# A nanobody's interface with monooxygenase YcnE

The starting design was a nanobody (VHH) modelled against monooxygenase YcnE from Methanimicrococcus. It sat across the target's helices and strands, using all three CDR loops and part of its framework. Every effect on binding described here rests on computed structures and scores, with nothing measured experimentally.

Target sequence: MLIVNAVIKIKPGTEKEFLEKVQPLITASRKDEGCLSYALFKSTEEENSFMMIEQWENPEMLEKHSQQPHYLKFGEDAGPLMAAELSIQAYPVAD

Starting nanobody: DVQLVESGGGLVQAGGSLRLSCAASGFTVSDYLMYWGRQAPGKGREWVSFISAGEGNPAYASSVKGRFTISRDNAKNTLYLQMNNLKPEDTALYYCAKLNGGGFLLSISWGQGTQVTVSS

Backbone model:
Amino acid sequence: MLIVNAVIKIKPGTEKEFLEKVQPLITASRKDEGCLSYALFKSTEEENSFMMIEQWENPEMLEKHSQQPHYLKFGEDAGPLMAAELSIQAYPVAD
Amino acid sequence: DVQLVESGGGLVQAGGSLRLSCAASGFTVSDYLMYWGRQAPGKGREWVSFISAGEGNPAYASSVKGRFTISRDNAKNTLYLQMNNLKPEDTALYYCAKLNGGGFLLSISWGQGTQVTVSS
Repeated sequence: MLIVNAVIKIKPGTEKEFLEKVQPLITASRKDEGCLSYALFKSTEEENSFMMIEQWENPEMLEKHSQQPHYLKFGEDAGPLMAAELSIQAYPVAD
Repeated sequence: DVQLVESGGGLVQAGGSLRLSCAASGFTVSDYLMYWGRQAPGKGREWVSFISAGEGNPAYASSVKGRFTISRDNAKNTLYLQMNNLKPEDTALYYCAKLNGGGFLLSISWGQGTQVTVSS
């Protein structure tokens, strides 16, 4: 099992559009094979900063997720809203 | 320019051992989650072991736990898989992979793989 923290920084003034675009991703990703949790959090200290906190059974399930239509669609829709490249950290959870 | 080059595969009898290497360039191995996957003929890819960034905490698939050990040598920028007590079902193309977040989507970088064949 691994935990994935994806930091998302968006352009000022784009939060409403970003939240609208990310909701279909969240809903569909929770149904992806091997997805144990998938939730978006907003930073309380840094404006326009979010984290997607995810749990996956294994790295192969995460790779399959990255090829899903809903993931690719989010990349197309949200790309223009991003202020920085995605920052991802992943950690194993001991069994 | 990210490159991952696997080596150390070969033919070995059941019960034997092999050590796989993954020489990395274009990035620092300890900064990323790194993993070994394998693909047997006629089957999909499956994960074998991964090691976290920083402290290097390992995890293993149930089928290899207790037999395989993932490690890295940060001075050589190299990932390893020590495989002990090999079984015919371990026969596969073994590849190392790097989880990264470049761009606006998650991506995976992996090498060409090294063949491991375990005879009964």

Numbering runs sequentially along each chain and follows no antibody scheme. All changes were made in the binder, each on the baseline, meaning the best design up to that round.

Binder CDR3 laid F104, L105 and L106 against a largely nonpolar target surface that included Y71, G75, M82 and I88. From the other two loops, L33, Y35, F50 and S52 covered target L2, P59, A90 and P92. In the framework, W47 rested on target N58, P59 and E60, R45 formed a salt bridge with target E63, and Y95 hydrogen-bonded to target E60.

## The patch around target P59, L62 and E63

Round 1 made Y35P in CDR1, replacing a tyrosine that rested on target P59. What this did to predicted binding was weaken it, and the tyrosine stayed. The variant could not be placed reliably on the target, so its contacts were unknown. Aromatic rings pair well with proline rings, and the change probably cost that pairing while also straining the binder's backbone.

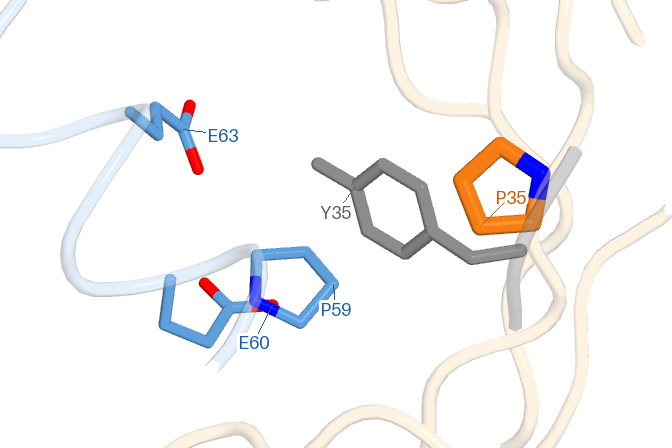
Y35P is shown near target P59, E60 and E63, with the old side chain gray, the new one orange and the target's residues blue. Throughout, dashed lines are the polar contacts of just the one model drawn; the text follows the consensus of the predictions, so the two can differ.

Round 2 tried L99P in CDR3, where the leucine touched target L62. For binding to the target, the change was predicted to be harmful, and it was dropped. Again no trustworthy pose emerged. Proline lacks leucine's reach and has no backbone amide hydrogen, so it may have both removed a hydrophobic contact and distorted the start of the loop.

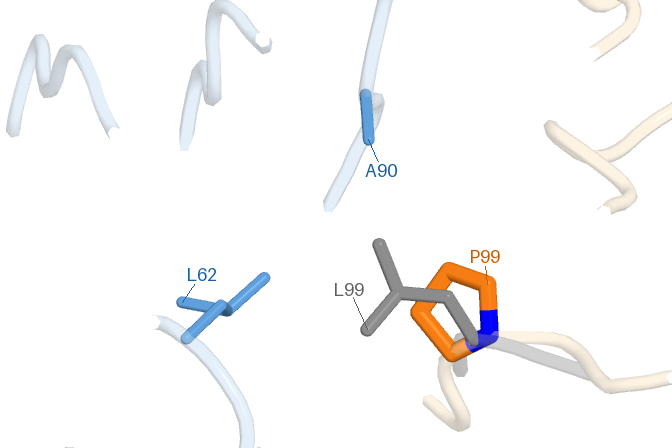
L99P is shown beside target L62 and A90.

Round 3 introduced I108F further along CDR3, at an isoleucine lying against target E63. Bearing this substitution, the binder was predicted to bind more strongly, and it became the baseline. F108 reached target L62 as well as E63. Elsewhere, binder L106 met target S66, binder W110 met target E63, and binder K65 gained a salt bridge to target D95. The broad ring likely covered the helix better, helping neighbouring residues settle against it.

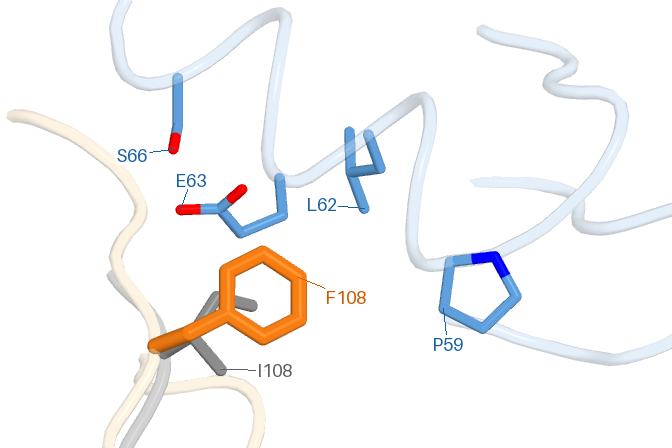
I108F is shown with target P59, L62, E63 and S66.

Round 4 made F108S, exchanging the ring on target L62 and E63 for a small hydroxyl-bearing side chain. Its effect on computed binding was to weaken it greatly, so F108 remained. No dependable pose was available to inspect, but serine was presumably too short and polar to cover the target's leucine and the carbon portion of its glutamate.

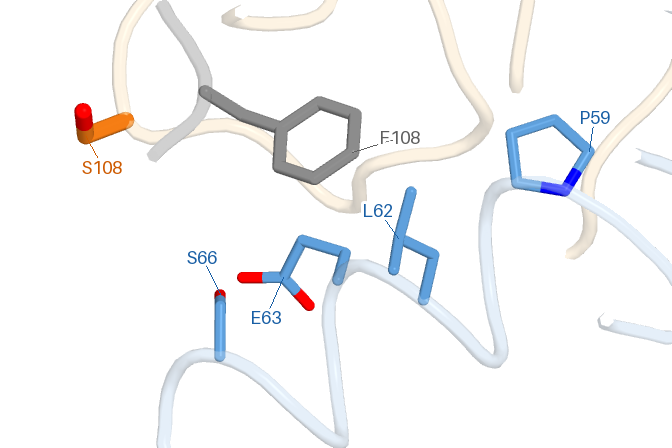
F108S is shown near target P59, L62, E63 and S66, with the variant laid onto the earlier design's pose.

## CDR3 along the target's helices

Round 5 tested F104I, at a phenylalanine that contacted target G79, M82 and E85. For predicted binding, the change was beneficial, and it joined I108F in the baseline. I104 kept target G79 and M82 and traded E85 for G75, while binder R45 lost a packing contact with target E60. Glycines leave a helix backbone exposed to close approach, and the compact, branched isoleucine may have fitted that surface better than a flat ring.

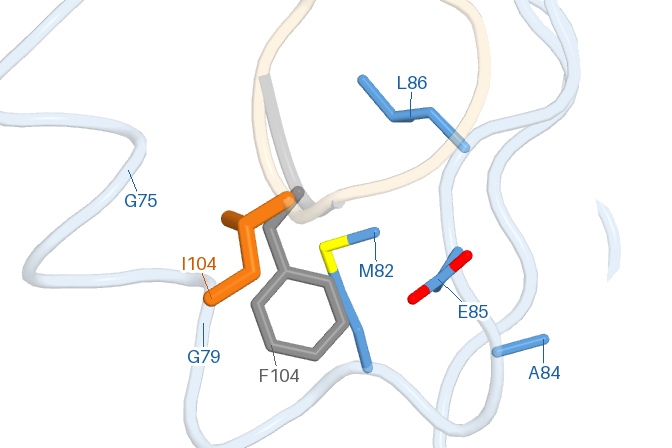
F104I is shown among target G75, G79, M82 and E85.

Round 6 made G102S, at a CDR3 glycine whose backbone hydrogen-bonded to that of target L86. With serine there, the binder had about the same predicted binding strength, and the baseline stood. S102 only grazed target E85 and L86, and binder I104 lost touch with target M82. The hydroxyl apparently found no useful partner, though the contacts did not explain why the losses cost so little.

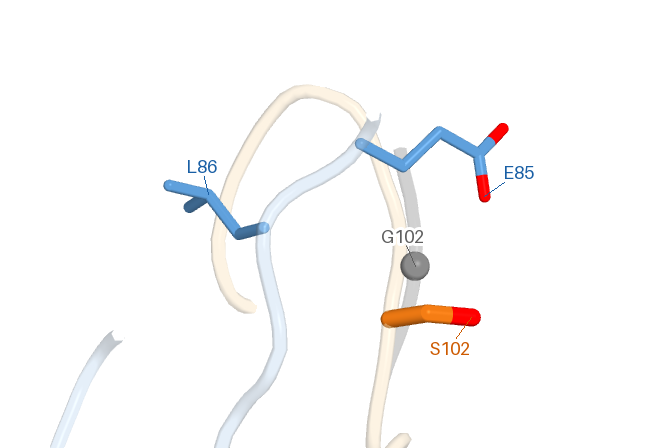
G102S is shown next to target E85 and L86.

Round 7 returned to the phenylalanine covering target L62 and E63, with F108K. What lysine did to predicted binding was weaken it sharply, and it was discarded. The complex could not be modelled with confidence. A positive charge beside a glutamate can look attractive, but an exposed salt bridge competes with water, and a thin, flexible chain probably could not replace the ring's packing.

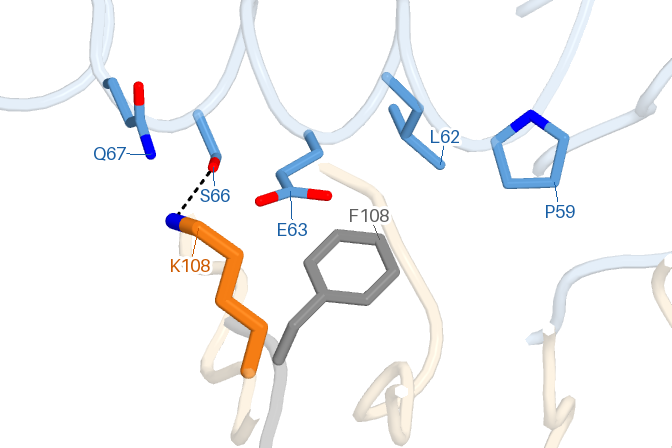
F108K is shown with target P59, L62, E63, S66 and Q67.

Round 8 introduced L105N, at a leucine nestled against target Y71, L72 and G75. For modelled binding, this was detrimental, so the leucine was retained. N105 touched only target Y71, and binder I104 slipped away from target M82. Asparagine is close to leucine in size, which suggested that its polar amide was the poor match for this hydrophobic stretch of helix.

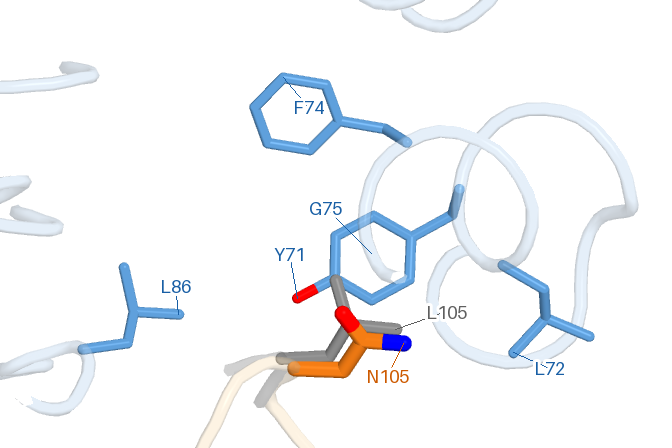
L105N is shown against target Y71, L72, F74 and G75.

Round 9 moved one position on, to L106T. The leucine had contacted target L62, S66, Y71 and I88, with a backbone hydrogen bond to Y71. Carrying threonine, the binder was expected to bind less strongly, and the change was set aside. T106 kept target Y71, I88 and the backbone bond but no longer reached L62 or S66. It added a hydrogen bond to target Y71, and the backbone of binder G103 gained one to target E85. These bonds apparently did not repay the lost packing, perhaps because polar groups must give up bonds to water to form them.

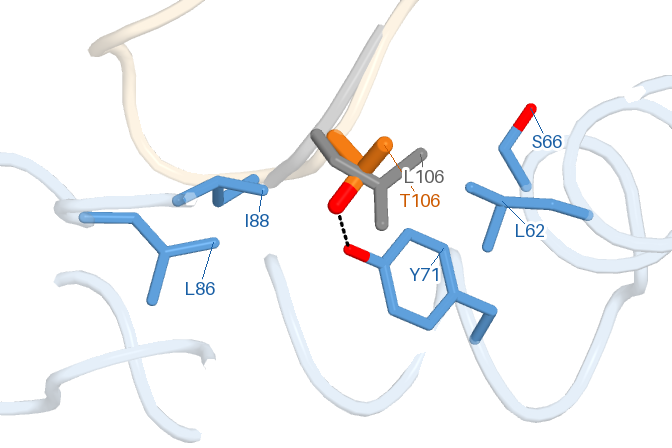
L106T is shown among target L62, S66, Y71 and I88.

## CDR2, the flank of CDR3, and CDR1

Round 10 made S52I in CDR2, where the baseline's serine lay against target Y91. What this did to computed binding was leave it about as it was, so serine stayed. I52 touched both target Y91 and P92. Binder L33 shifted from target A90 to L2, and binder R45 regained its packing with target E60. However, binder N57 left target P92, and binder G102 lost its backbone bond to target L86. The gains and losses plausibly cancelled.

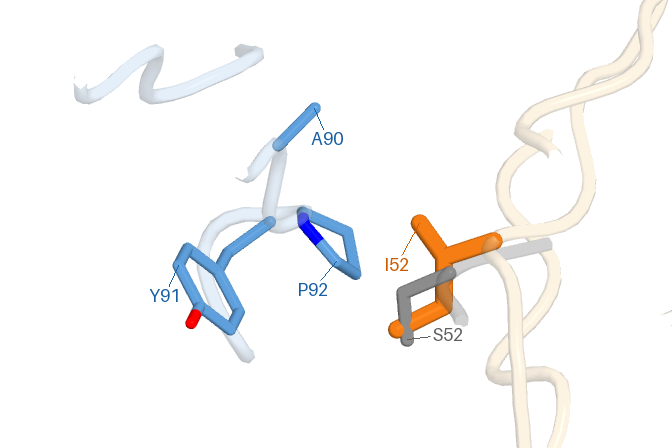
S52I is shown alongside target A90, Y91 and P92.

Round 11 tried F108R in CDR3, placing arginine where the ring met target L62 and E63. For binding, the change was predicted to be very harmful, and F108 was kept. No reliable pose was obtained. Together with serine and lysine, arginine suggested that the position needed nonpolar bulk despite the nearby acid, a need that isoleucine met in part and phenylalanine met better.

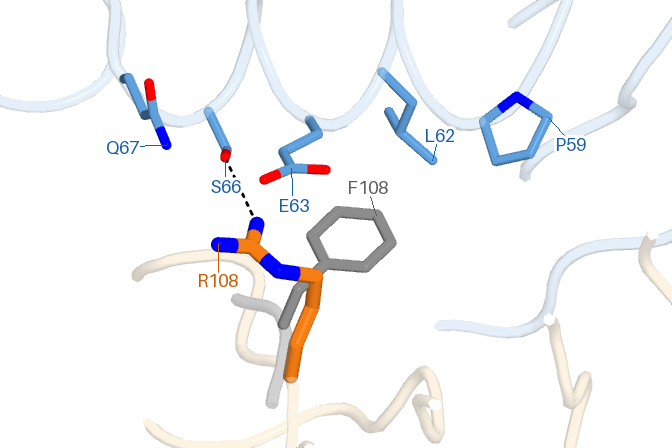
F108R is shown near target P59, L62, E63, S66 and Q67.

Round 12 tested P58I, at a CDR2 proline that only brushed target P92. Bearing this substitution, the binder bound with essentially unchanged strength in the model, and the baseline held. I58 likewise made only glancing contact with target P92. The position probably lay too near the rim for the larger hydrophobic group to bury much surface.

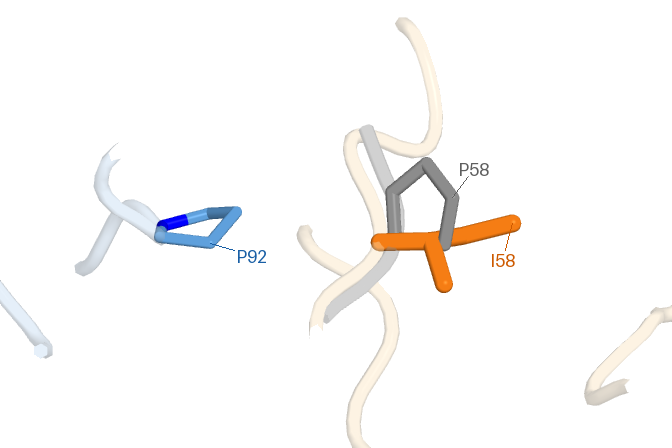
P58I is shown with target P92.

Round 13 made L33F in CDR1, at a leucine resting on target A90. Its effect on predicted binding was to strengthen it, and the baseline became L33F+F104I+I108F. F33 held on to target A90 and extended to L2 and P59. The larger ring likely filled space between these nonpolar residues, spanning from the target's strands to the start of its helix.

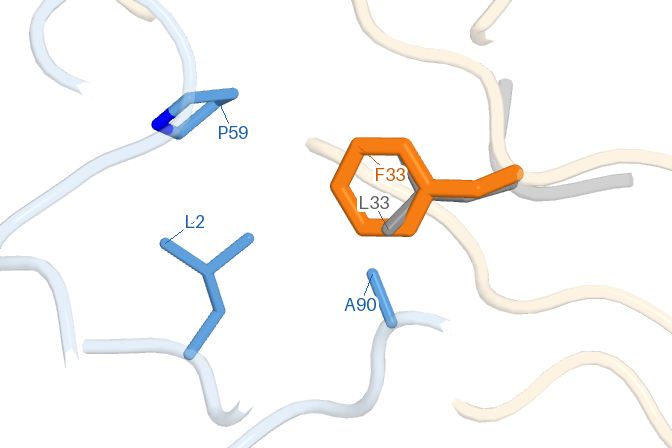
L33F is shown among target L2, P59 and A90.

## The middle of CDR3

Round 14 introduced L105Y, at the leucine that contacted target Y71, L72 and G75. For computed binding, the change was unfavourable, and it was not carried forward. Y105 preserved those contacts and hydrogen-bonded to the backbone of target L72 and E76, but binder L106 lost target S66. The bulkier residue may have nudged its neighbour out of place, although the contacts explained the result only partly. Like asparagine, tyrosine also brought a polar group to a site where plain leucine fared better.

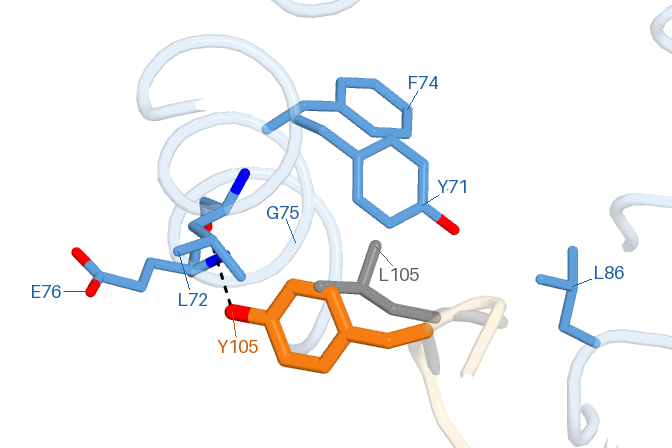
L105Y is shown against target Y71, L72, G75 and E76.

Round 15 made G102L, at a glycine that in this baseline merely skimmed target E85 and L86. With leucine in place, the binder was predicted to bind about as strongly as before, so glycine remained. The backbones of binder L102 and G103 hydrogen-bonded to target E85, and that of binder D31 to target Q89. Binder I104 gained target I8, while binder L105 lost target L72. The new side chain found no packing of its own, which may be why the rearrangement brought no net benefit.

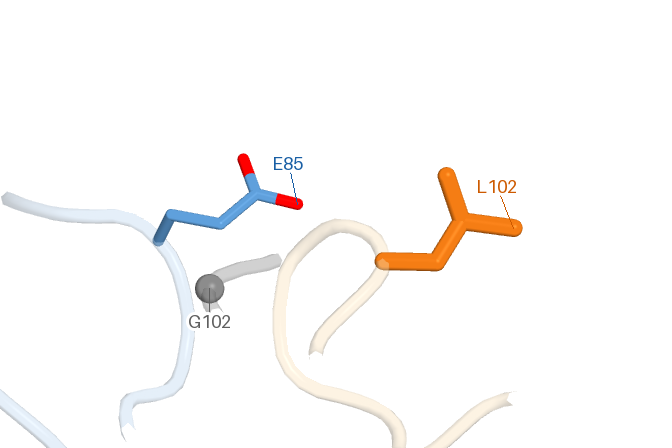
G102L is shown beside target E85, with the old binder laid onto the new pose.

Round 16 tried G102R at the same glycine on the fringe of target E85 and L86. What arginine did to modelled binding was leave it much as it was, and it was not adopted. R102 scarcely reached target E85 and formed no salt bridge. Backbone hydrogen bonds appeared from binder D31 to target Q89 and from binder E46 and W47 to target E60. That glutamate in turn lost its contacts with binder Y35 and its salt bridge with binder R45. With serine, leucine and arginine all neutral, a side chain here probably faced mostly solvent.

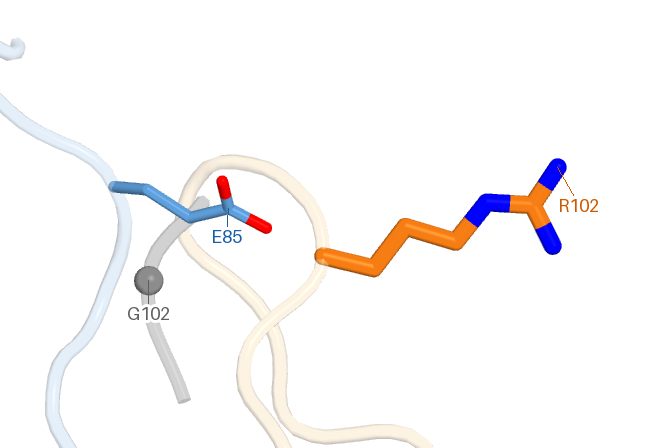
G102R is shown near target E85, with the old binder laid onto the new pose.

## The interface as a whole

The best design in the series was L33F+F104I+I108F. Its predicted binding was far better than that of the start, and its interface was modelled with confidence.

Final nanobody: DVQLVESGGGLVQAGGSLRLSCAASGFTVSDYFMYWGRQAPGKGREWVSFISAGEGNPAYASSVKGRFTISRDNAKNTLYLQMNNLKPEDTALYYCAKLNGGGILLSFSWGQGTQVTVSS

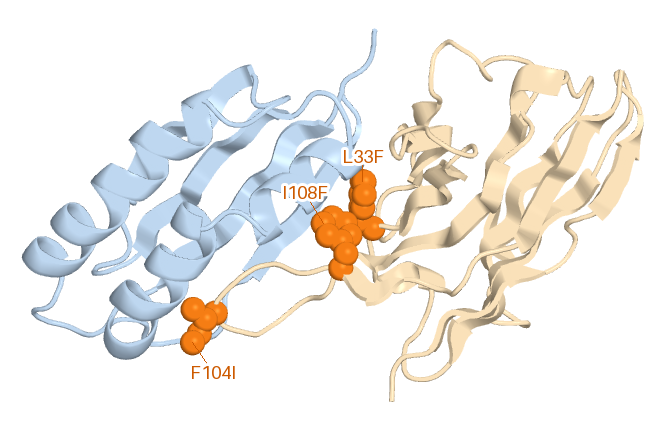
The whole final complex is shown with the target pale blue, the binder pale orange and the side chains of L33F+F104I+I108F as orange spheres.

The predictions favoured hydrophobic side chains sized to each site, especially in CDR3. They preferred phenylalanine at binder position 108 over target L62 and E63, and isoleucine at 104 against target G75, G79 and M82. Leucine suited both 105 and 106, around target Y71. In CDR1, phenylalanine at 33 spanned target L2, P59 and A90. Binder R45, W47, F50 and Y95 supplied further packing and polar partners for target E60 and E63, but were never varied, so their importance was untested.

The predictions argued most strongly against a small polar or positively charged residue at binder position 108. They also disfavoured proline in place of binder Y35 or L99, and giving up the leucines at 105 and 106 for polar groups, even ones that added hydrogen bonds. Binder positions 52, 58 and 102 tolerated the changes tried without benefiting from them. Overall, the models favoured close nonpolar coverage of the target's helices and the adjoining strands.